Nanobody design against the DUF7716 domain-containing protein from Clostridium

Target sequence: MLTKNKEYKFYQIINELRNIYLQDGSKKLYQDNNWCVYSQLDNVELKSNCYIDEYPEIDDTSFEEKSPSFIEERELQLIFRDELLQDVIVSTLSRKENASNEELLESIHYYDDNDTFLEL

Starting nanobody (VHH, 120 residues): QVQLQESGGGLVQAGGSLRLSCAASGSRIRHHSAGWYRQAPGKQRELVAAISFIGKTKYANSVKGRFTISRDNAANTVYLQMNSLKPEDTAVYYCNVKPVGGLPGRNDYWGQGTQVTVSS

Co-folded model of the target and the binder:
Amino acid sequence: MLTKNKEYKFYQIINELRNIYLQDGSKKLYQDNNWCVYSQLDNVELKSNCYIDEYPEIDDTSFEEKSPSFIEERELQLIFRDELLQDVIVSTLSRKENASNEELLESIHYYDDNDTFLEL
Amino acid sequence: QVQLQESGGGLVQAGGSLRLSCAASGSRIRHHSAGWYRQAPGKQRELVAAISFIGKTKYANSVKGRFTISRDNAANTVYLQMNSLKPEDTAVYYCNVKPVGGLPGRNDYWGQGTQVTVSS
């Protein structure tokens, strides 16, 4: 289970999502929502340090996005929304159930770069 | 590092329409907020329209109902549809994108601007 205020390697986040999908299916995966991946790096790799937290709030007056306080204090950037990662997990594993973390990472980057799914 | 290129400006008669495009390169802007600003000679740069990373929009009162900001993540591009143009809309229009999170203004990216001239 992904939790706030904890440092993850990105592959640990991938593993959690994979395990939810393989054990409980896509419906359960999408039900665990309202989270983003944050990091200092905008191009994360499997061993990149990441955090999970809620979506930024939008200030009605300034229209600025205000990240959760834990994220702001560490000057972290939003890297991925939950649905991007969930969509890639579902698409990739439905076609190749035993895809590796390297293959899932490649698929995530491909989707982020091309707005379409990589076929393995 | 994101590079922004505006296009679609030009000379148009009052009541006409233009569509500005802001094509991004170097990085995907899917997880960035974006905005269009304008600056007329002798005036300060002002926000015209903004779109958050999740698609929420905000408009200056002077353009509400006439201008529409949008984004196309597949094309890595932000648009400003400008209808019912008035001579008062004459300005250089600048595209801006910024990451969600980090220090305010730390990684703001600006285009070079495109001239919009509305003749009476």

The site combined the target's hydrophobic Y55, P56, I58, F63, L78 and I79 with the acidic E64, E65, D112, D113 and D115. The nanobody's CDR1 faced the three aspartates and L78–I79, its CDR2 covered the patch around Y55 and F63, and its CDR3 ran along E75–L78 and reached E64. Residues are numbered sequentially along each chain, without an antibody numbering scheme.

All structures and binding outcomes here were predicted by computation, and none came from an assay. Each round was built on the best design so far and compared with it.

Round 1. F53I left predicted affinity about the same. In CDR2, F53 had rested against target Y55, P56, E65, L78 and R81. Isoleucine kept all but L78, and its backbone formed a hydrogen bond to E65. Nearby, binder S33 and L47 gained contacts, while S52 left target F63 and binder K58 lost a hydrogen bond. A branched hydrophobic side chain apparently could stand in for the ring, but with no clear gain the starting design was kept.

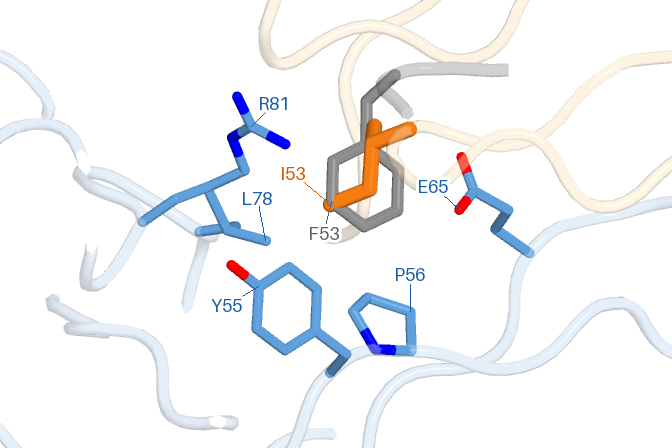
F53I beside target Y55, P56, E65, L78 and R81, with the old side chain gray, the new one orange and target residues blue. The close-ups each come from a single predicted structure, whose polar contacts are dashed; some don't hold up in repeat predictions, and the text doesn't count them.

Round 2. H31F/K56R was strongly disfavored by the calculation. H31 in CDR1 had touched target L78 and I79 and hydrogen-bonded to the I79 backbone, while K56 in CDR2 had lain against target I58 and F63. The variant could not be placed with confidence. A phenylalanine side chain cannot hydrogen-bond as histidine does, which may have mattered, but arginine's bulkier tip could also have contributed.

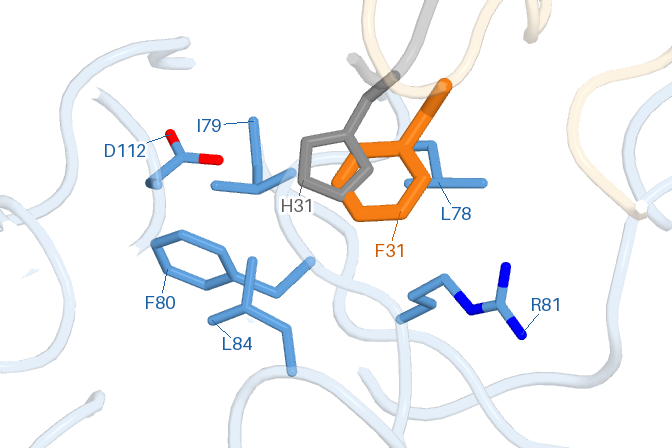
H31F with target L78, I79, F80, R81, L84 and D112.

Round 3. V100F scored below the best design so far. V100 in CDR3 had sat against target P56 and L78, sharing a backbone hydrogen bond with L78. No reliable pose emerged for the variant. With the main chains already so close, there was probably too little room for an aromatic ring.

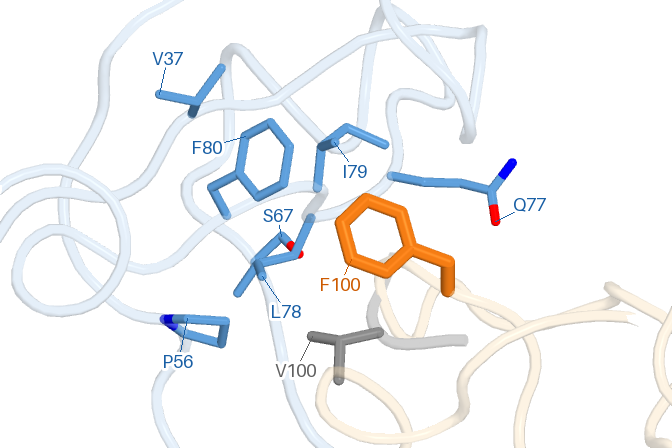
V100F laid onto the earlier design's pose, near target P56, S67 and Q77–F80.

Round 4. With R30K/F53M, predicted affinity was much lower. R30 in CDR1 had formed salt bridges with target D112 and D115, and F53 had covered the patch around target Y55. The new binding mode was uncertain. Lysine keeps the charge but offers fewer hydrogen bonds, and methionine is hydrophobic but more flexible than a ring. This round could not separate the two effects.

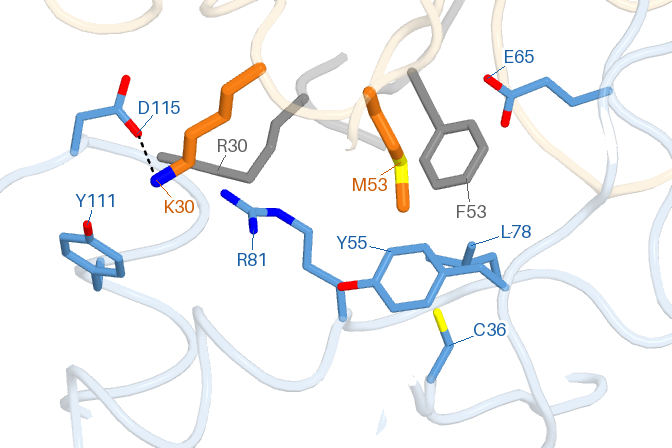
R30K/F53M with target Y55, E65, L78, R81, Y111 and D115.

Round 5. K58D scored level with the best design so far and was not adopted. In CDR2, K58 had hydrogen-bonded to the backbone of target T61 and leaned on F63. Aspartate kept only the F63 contact, while binder K56 gained a salt bridge with target D60. The loss and gain may have offset each other, and a positive charge at position 58 seemed dispensable.

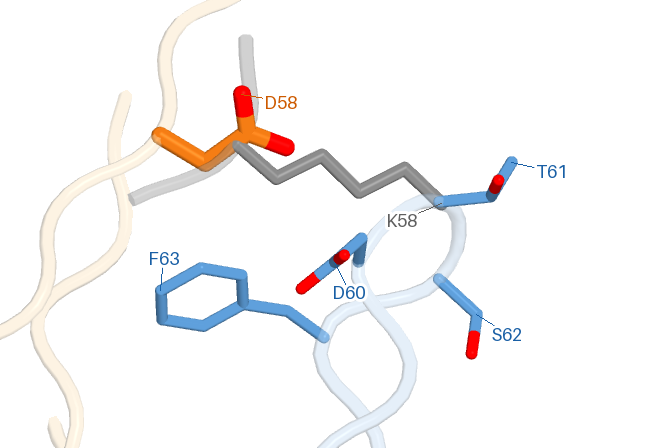
K58D next to target D60, T61, S62 and F63.

Round 6. G101K/R106N weakened the modelled interaction. Both CDR3 residues had been peripheral, G101 grazing target S67, L76 and Q77, and R106 grazing E75 and Q77. Those faint contacts did not explain the result, and the variant had no dependable pose. Losing glycine's backbone freedom may have reshaped the loop.

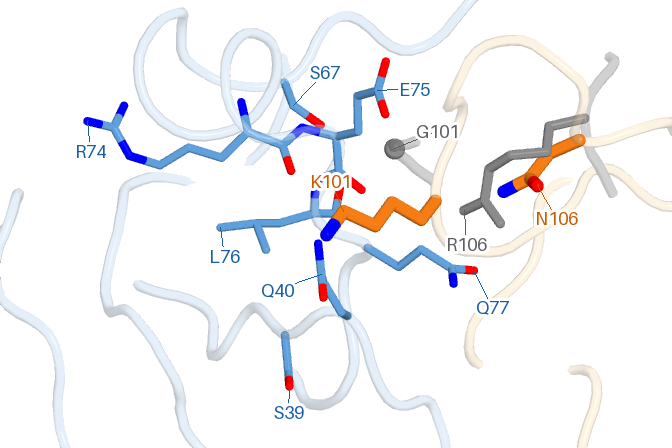
G101K/R106N laid onto the earlier design's pose, near target S67 and R74–Q77.

Round 7. R30L/S33R was inferior by the score. In CDR1, R30 had paired with target D112 and D115, whereas S33 had only brushed E65. The model did not settle on a placement. Leucine cannot form salt bridges, and arginine at 33, although complementary in charge to E65, may have been too large for a serine's space.

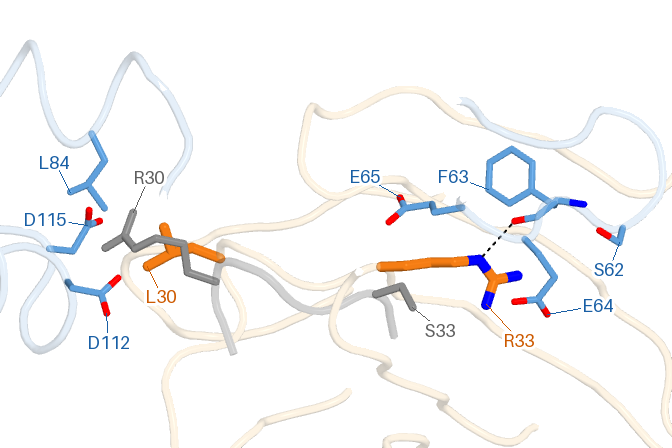
R30L/S33R with target F63, E64, E65, L84, D112 and D115.

Round 8. R30F was disfavored by the calculation and gave no trustworthy pose. This replacement isolated position 30, putting an uncharged ring where arginine had bridged target D112 and D115. The likely cost was leaving those carboxylates without a partner, which could also account for round 7.

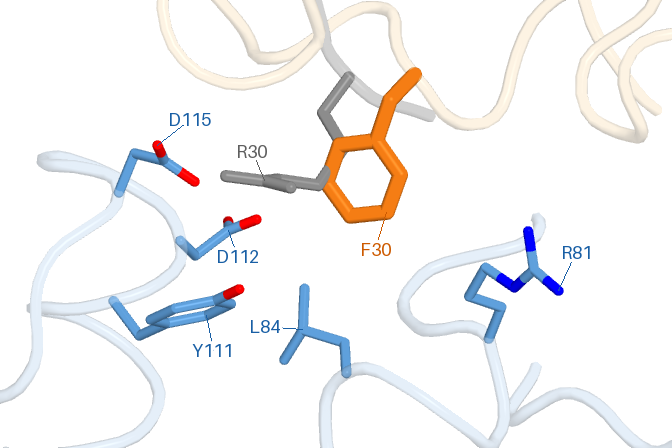
R30F among target R81, L84, Y111, D112 and D115.

Round 9. For I51L/K58T, predicted affinity was lower. In CDR2, I51 had scarcely reached target F63, while K58 had contacted both F63 and the T61 backbone. The variant's position was unresolved. Since aspartate had been tolerated at 58, losing lysine seemed an insufficient explanation. Threonine's branching or altered packing inside the nanobody at 51 might have been responsible.

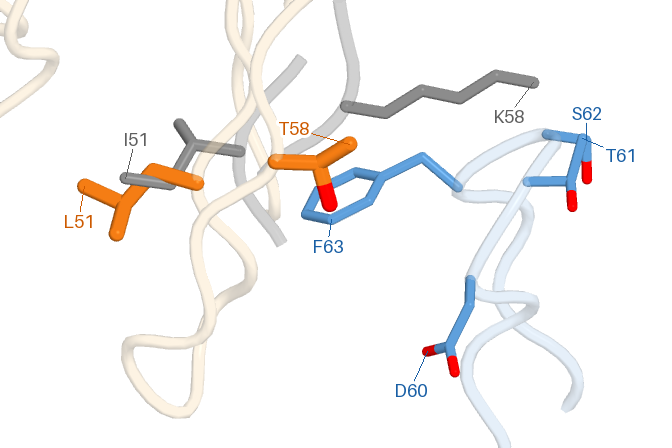
I51L/K58T near target D60, T61, S62 and F63.

Round 10. I51F/I54T scored far below the best design so far. I51 had made only marginal contact with target F63, but I54 in CDR2 had nestled against target Y55, I58 and R81. No convincing complex was predicted. Threonine would bring a smaller, polar side chain to a largely hydrophobic patch, and phenylalanine at 51 might distort the base of the loop.

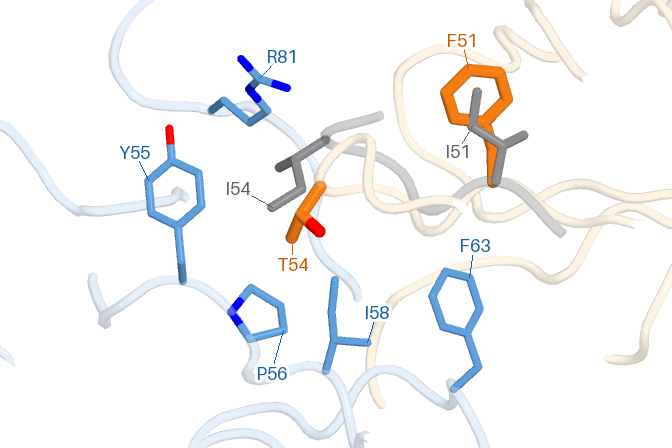
I51F/I54T laid onto the earlier design's pose, with target Y55, P56, I58, F63 and R81.

Round 11. The modelled interaction got weaker with S52M/I54W. S52 in CDR2 had lain against target F63, and I54 against Y55, I58 and R81. Both replacements added bulk where the surfaces already met, and the variant lacked a confident placement. Crowding was plausible at either position.

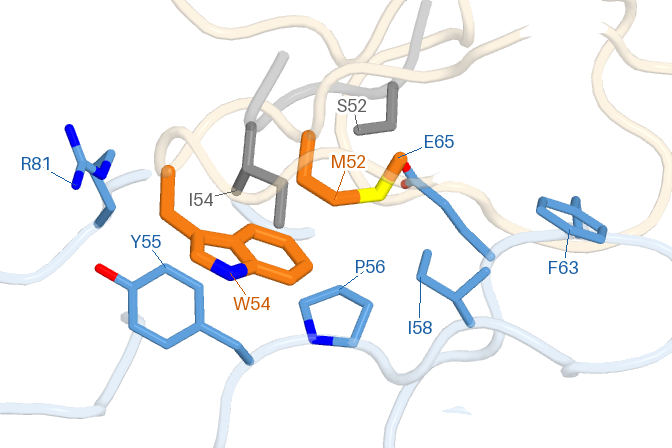
S52M/I54W with target Y55, P56, I58, F63, E65 and R81.

Round 12. F53A was inferior by the score, and its pose was uncertain. A methyl group could hardly span the surface that the ring had covered on target Y55, P56, E65, L78 and R81. Together with the tolerated isoleucine, this suggested that position 53 needed hydrophobic bulk, though not necessarily a ring.

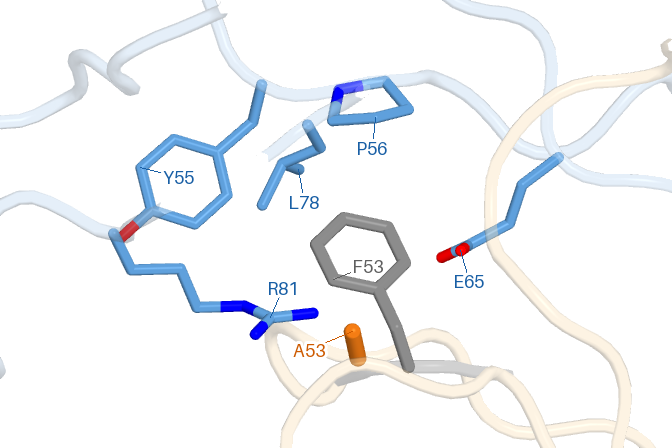
F53A facing target Y55, P56, E65, L78 and R81.

Round 13. K98H was favored by the calculation and became the best design so far. In CDR3, K98 had formed a salt bridge with target E64. Histidine instead hydrogen-bonded to the neighboring E65, and binder S33 gained a hydrogen bond to the same glutamate. A shorter, more rigid side chain may have suited this spot, making two hydrogen bonds worth more than the lysine's ion pair.

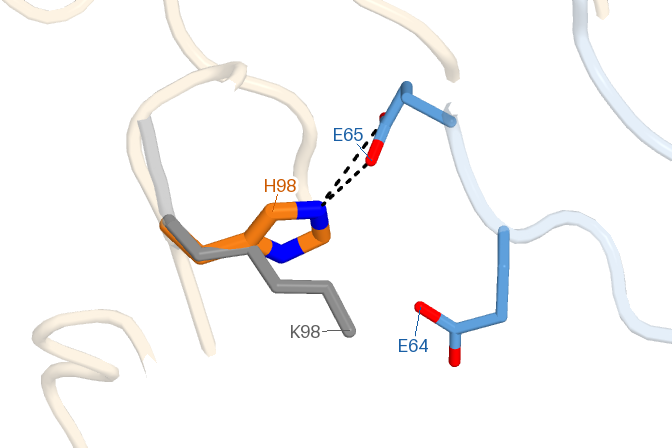
K98H beside target E64 and E65.

Round 14. H98R/G102S made the modelled interaction much weaker. H98 had bonded to target E65, and G102 in CDR3 had shared a backbone hydrogen bond with target L76. The variant could not be positioned reliably. Arginine may have been too long, despite the acidic surroundings, or serine may have resisted the backbone shape that glycine allowed.

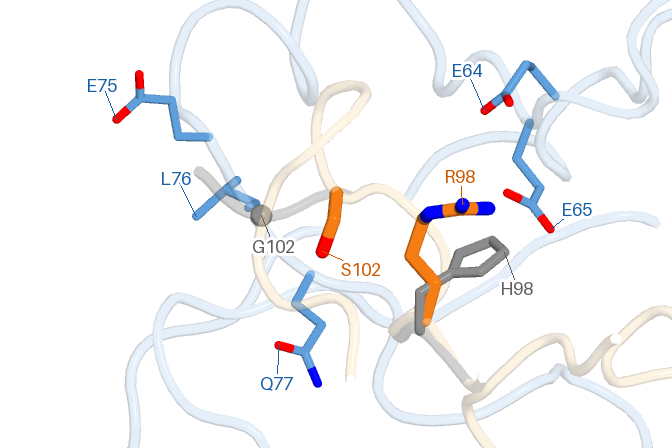
H98R/G102S laid onto the earlier design's pose, with target E64, E65 and E75–Q77.

Round 15. T57L raised predicted affinity and was carried forward alongside K98H. This CDR2 position only skimmed target F63, both before and after. The one new contact lay elsewhere, between binder R30 and target L84. The local contacts did not explain the gain, although a subtle change in how the loop sat was possible.

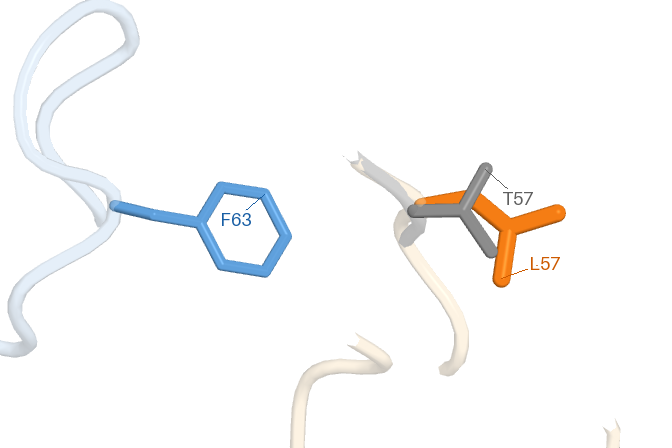
T57L near target F63.

Round 16. R28I was far inferior by the score. R28 in CDR1 had rested against target D113, and the isoleucine variant had no well-defined pose. The loss was large for such a modest contact, suggesting that arginine's charge, close to a cluster of aspartates, mattered beyond its packing.

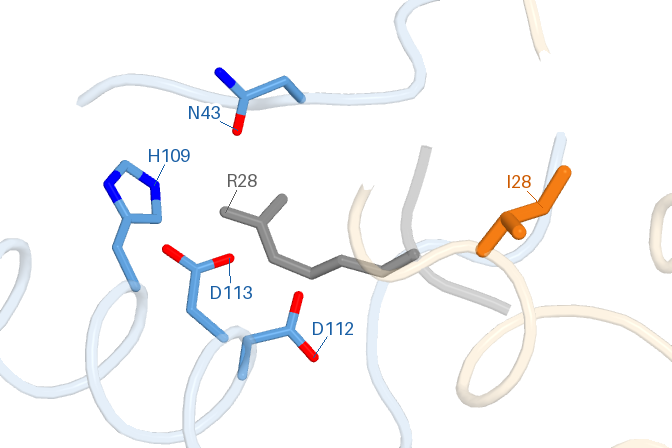
R28I laid onto the earlier design's pose, near target N43, H109, D112 and D113.

Round 17. H31I/I54W gave much lower predicted affinity. By now H31 touched target L78, I79 and F80 and hydrogen-bonded to D112 and the I79 backbone, while I54 still met target Y55, I58 and R81. The new arrangement was uncertain. Isoleucine would forfeit histidine's polar bonds, and tryptophan might overfill position 54. Both positions had been changed only in pairs, so neither could be singled out.

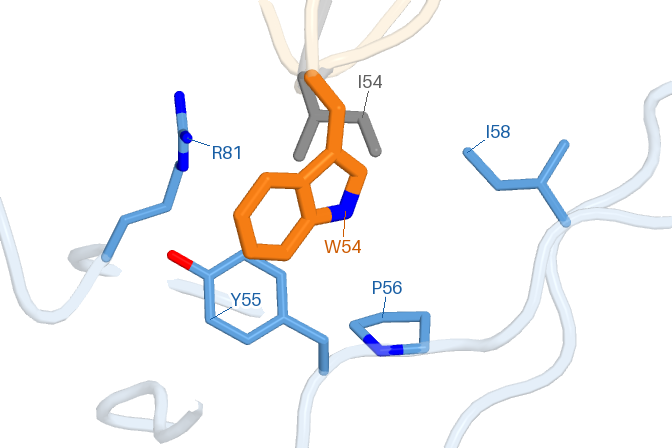
I54W with target Y55, P56, I58 and R81.

Round 18. G55D/V100A scored above the best design so far, and both replacements were kept. Position 55 in CDR2 had no stable target contact as either residue. V100 had touched target P56, E65 and L78, whereas alanine kept only the L78 packing, without the backbone hydrogen bond. Binder H98 lost its bond to target E65, P99 its contact with Q77, and G102 its bond to L76. In exchange, the binder's G101 backbone bonded to target E65, S27 bonded to D42, and framework A74 met N114. The smaller residue at 100 may have let the nanobody settle differently, consistent with the crowding inferred for V100F, but G55D could have shared the credit.

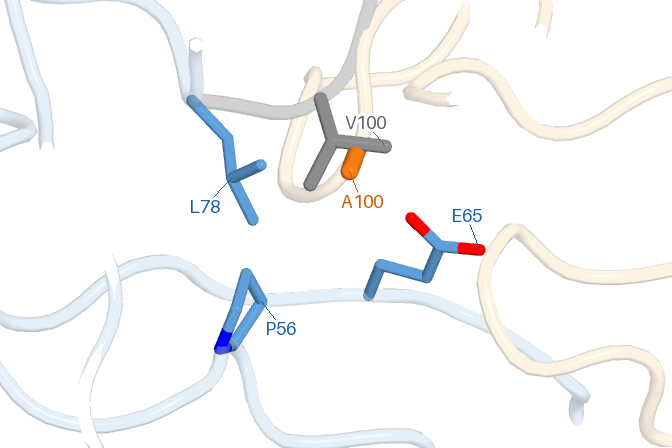
V100A with target P56, E65 and L78.

Round 19. R30K, on its own, was disfavored by the calculation and was dropped. Arginine had packed against target L84 and D112, hydrogen-bonded to the Y111 and D112 backbones, and formed salt bridges with D112 and D115. Lysine kept the L84, Y111 and D115 interactions but lost all those with D112. Binder H31 also left target F80, and A74 left N114. Charge alone seemed insufficient, probably because arginine's broad guanidinium group can serve several acceptors at once.

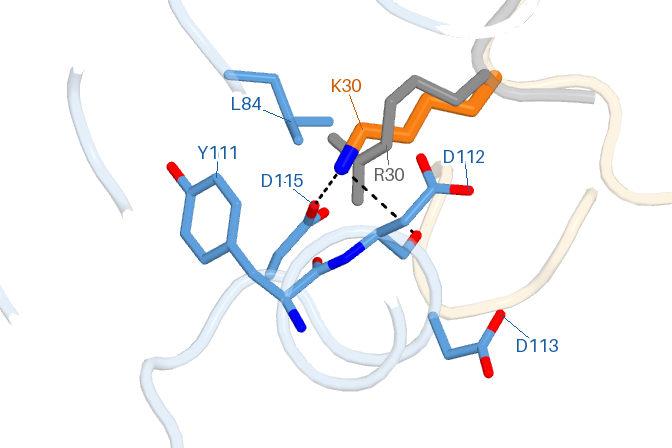
R30K with target L84, Y111, D112, D113 and D115.

The best design overall came from round 18 and carried G55D/T57L/K98H/V100A. It scored far above the starting nanobody, and its interface was predicted with confidence.

Final sequence: QVQLQESGGGLVQAGGSLRLSCAASGSRIRHHSAGWYRQAPGKQRELVAAISFIDKLKYANSVKGRFTISRDNAANTVYLQMNSLKPEDTAVYYCNVHPAGGLPGRNDYWGQGTQVTVSS

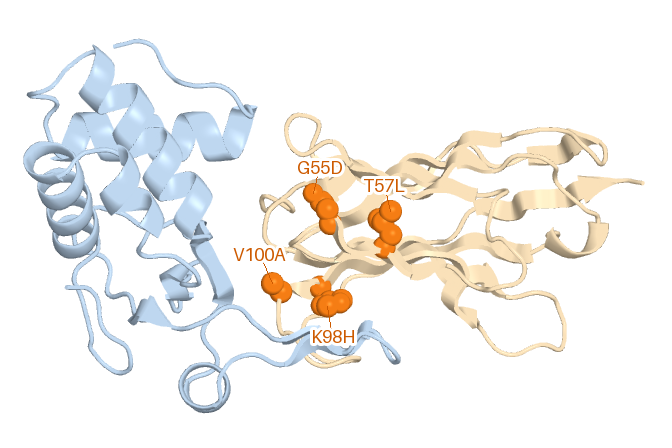
The whole final complex, with the target pale blue, the binder pale orange and side chains that differ from the start shown as orange spheres.

Against this target, the predictions favored arginines at binder positions 28 and 30, which in the final model formed salt bridges across target D112, D113 and D115. Hydrophobic replacements were disfavored at both, as was lysine at 30. Binder H31 supplied both packing and hydrogen bonds around target L78–F80 and D112. In CDR2, the predictions favored phenylalanine or isoleucine at 53 over alanine, with I54 beside it on the target's Y55 and I58. Small A50 and S52 lay against target F63, K56 paired with D60, and position 58 tolerated either charge. Leucine was preferred to threonine at 57, for unclear reasons.

Target E65 was served by hydrogen bonds from binder S33 and the G101 backbone. In CDR3, the predictions favored histidine over lysine at 98 and a small residue at 100, where phenylalanine was disfavored and alanine gained together with D55. They also argued, on the weaker evidence of paired replacements, against hydrophobic residues at 31, extra bulk at 33, 52 and 54, and replacing I51 or the glycines at 101 and 102.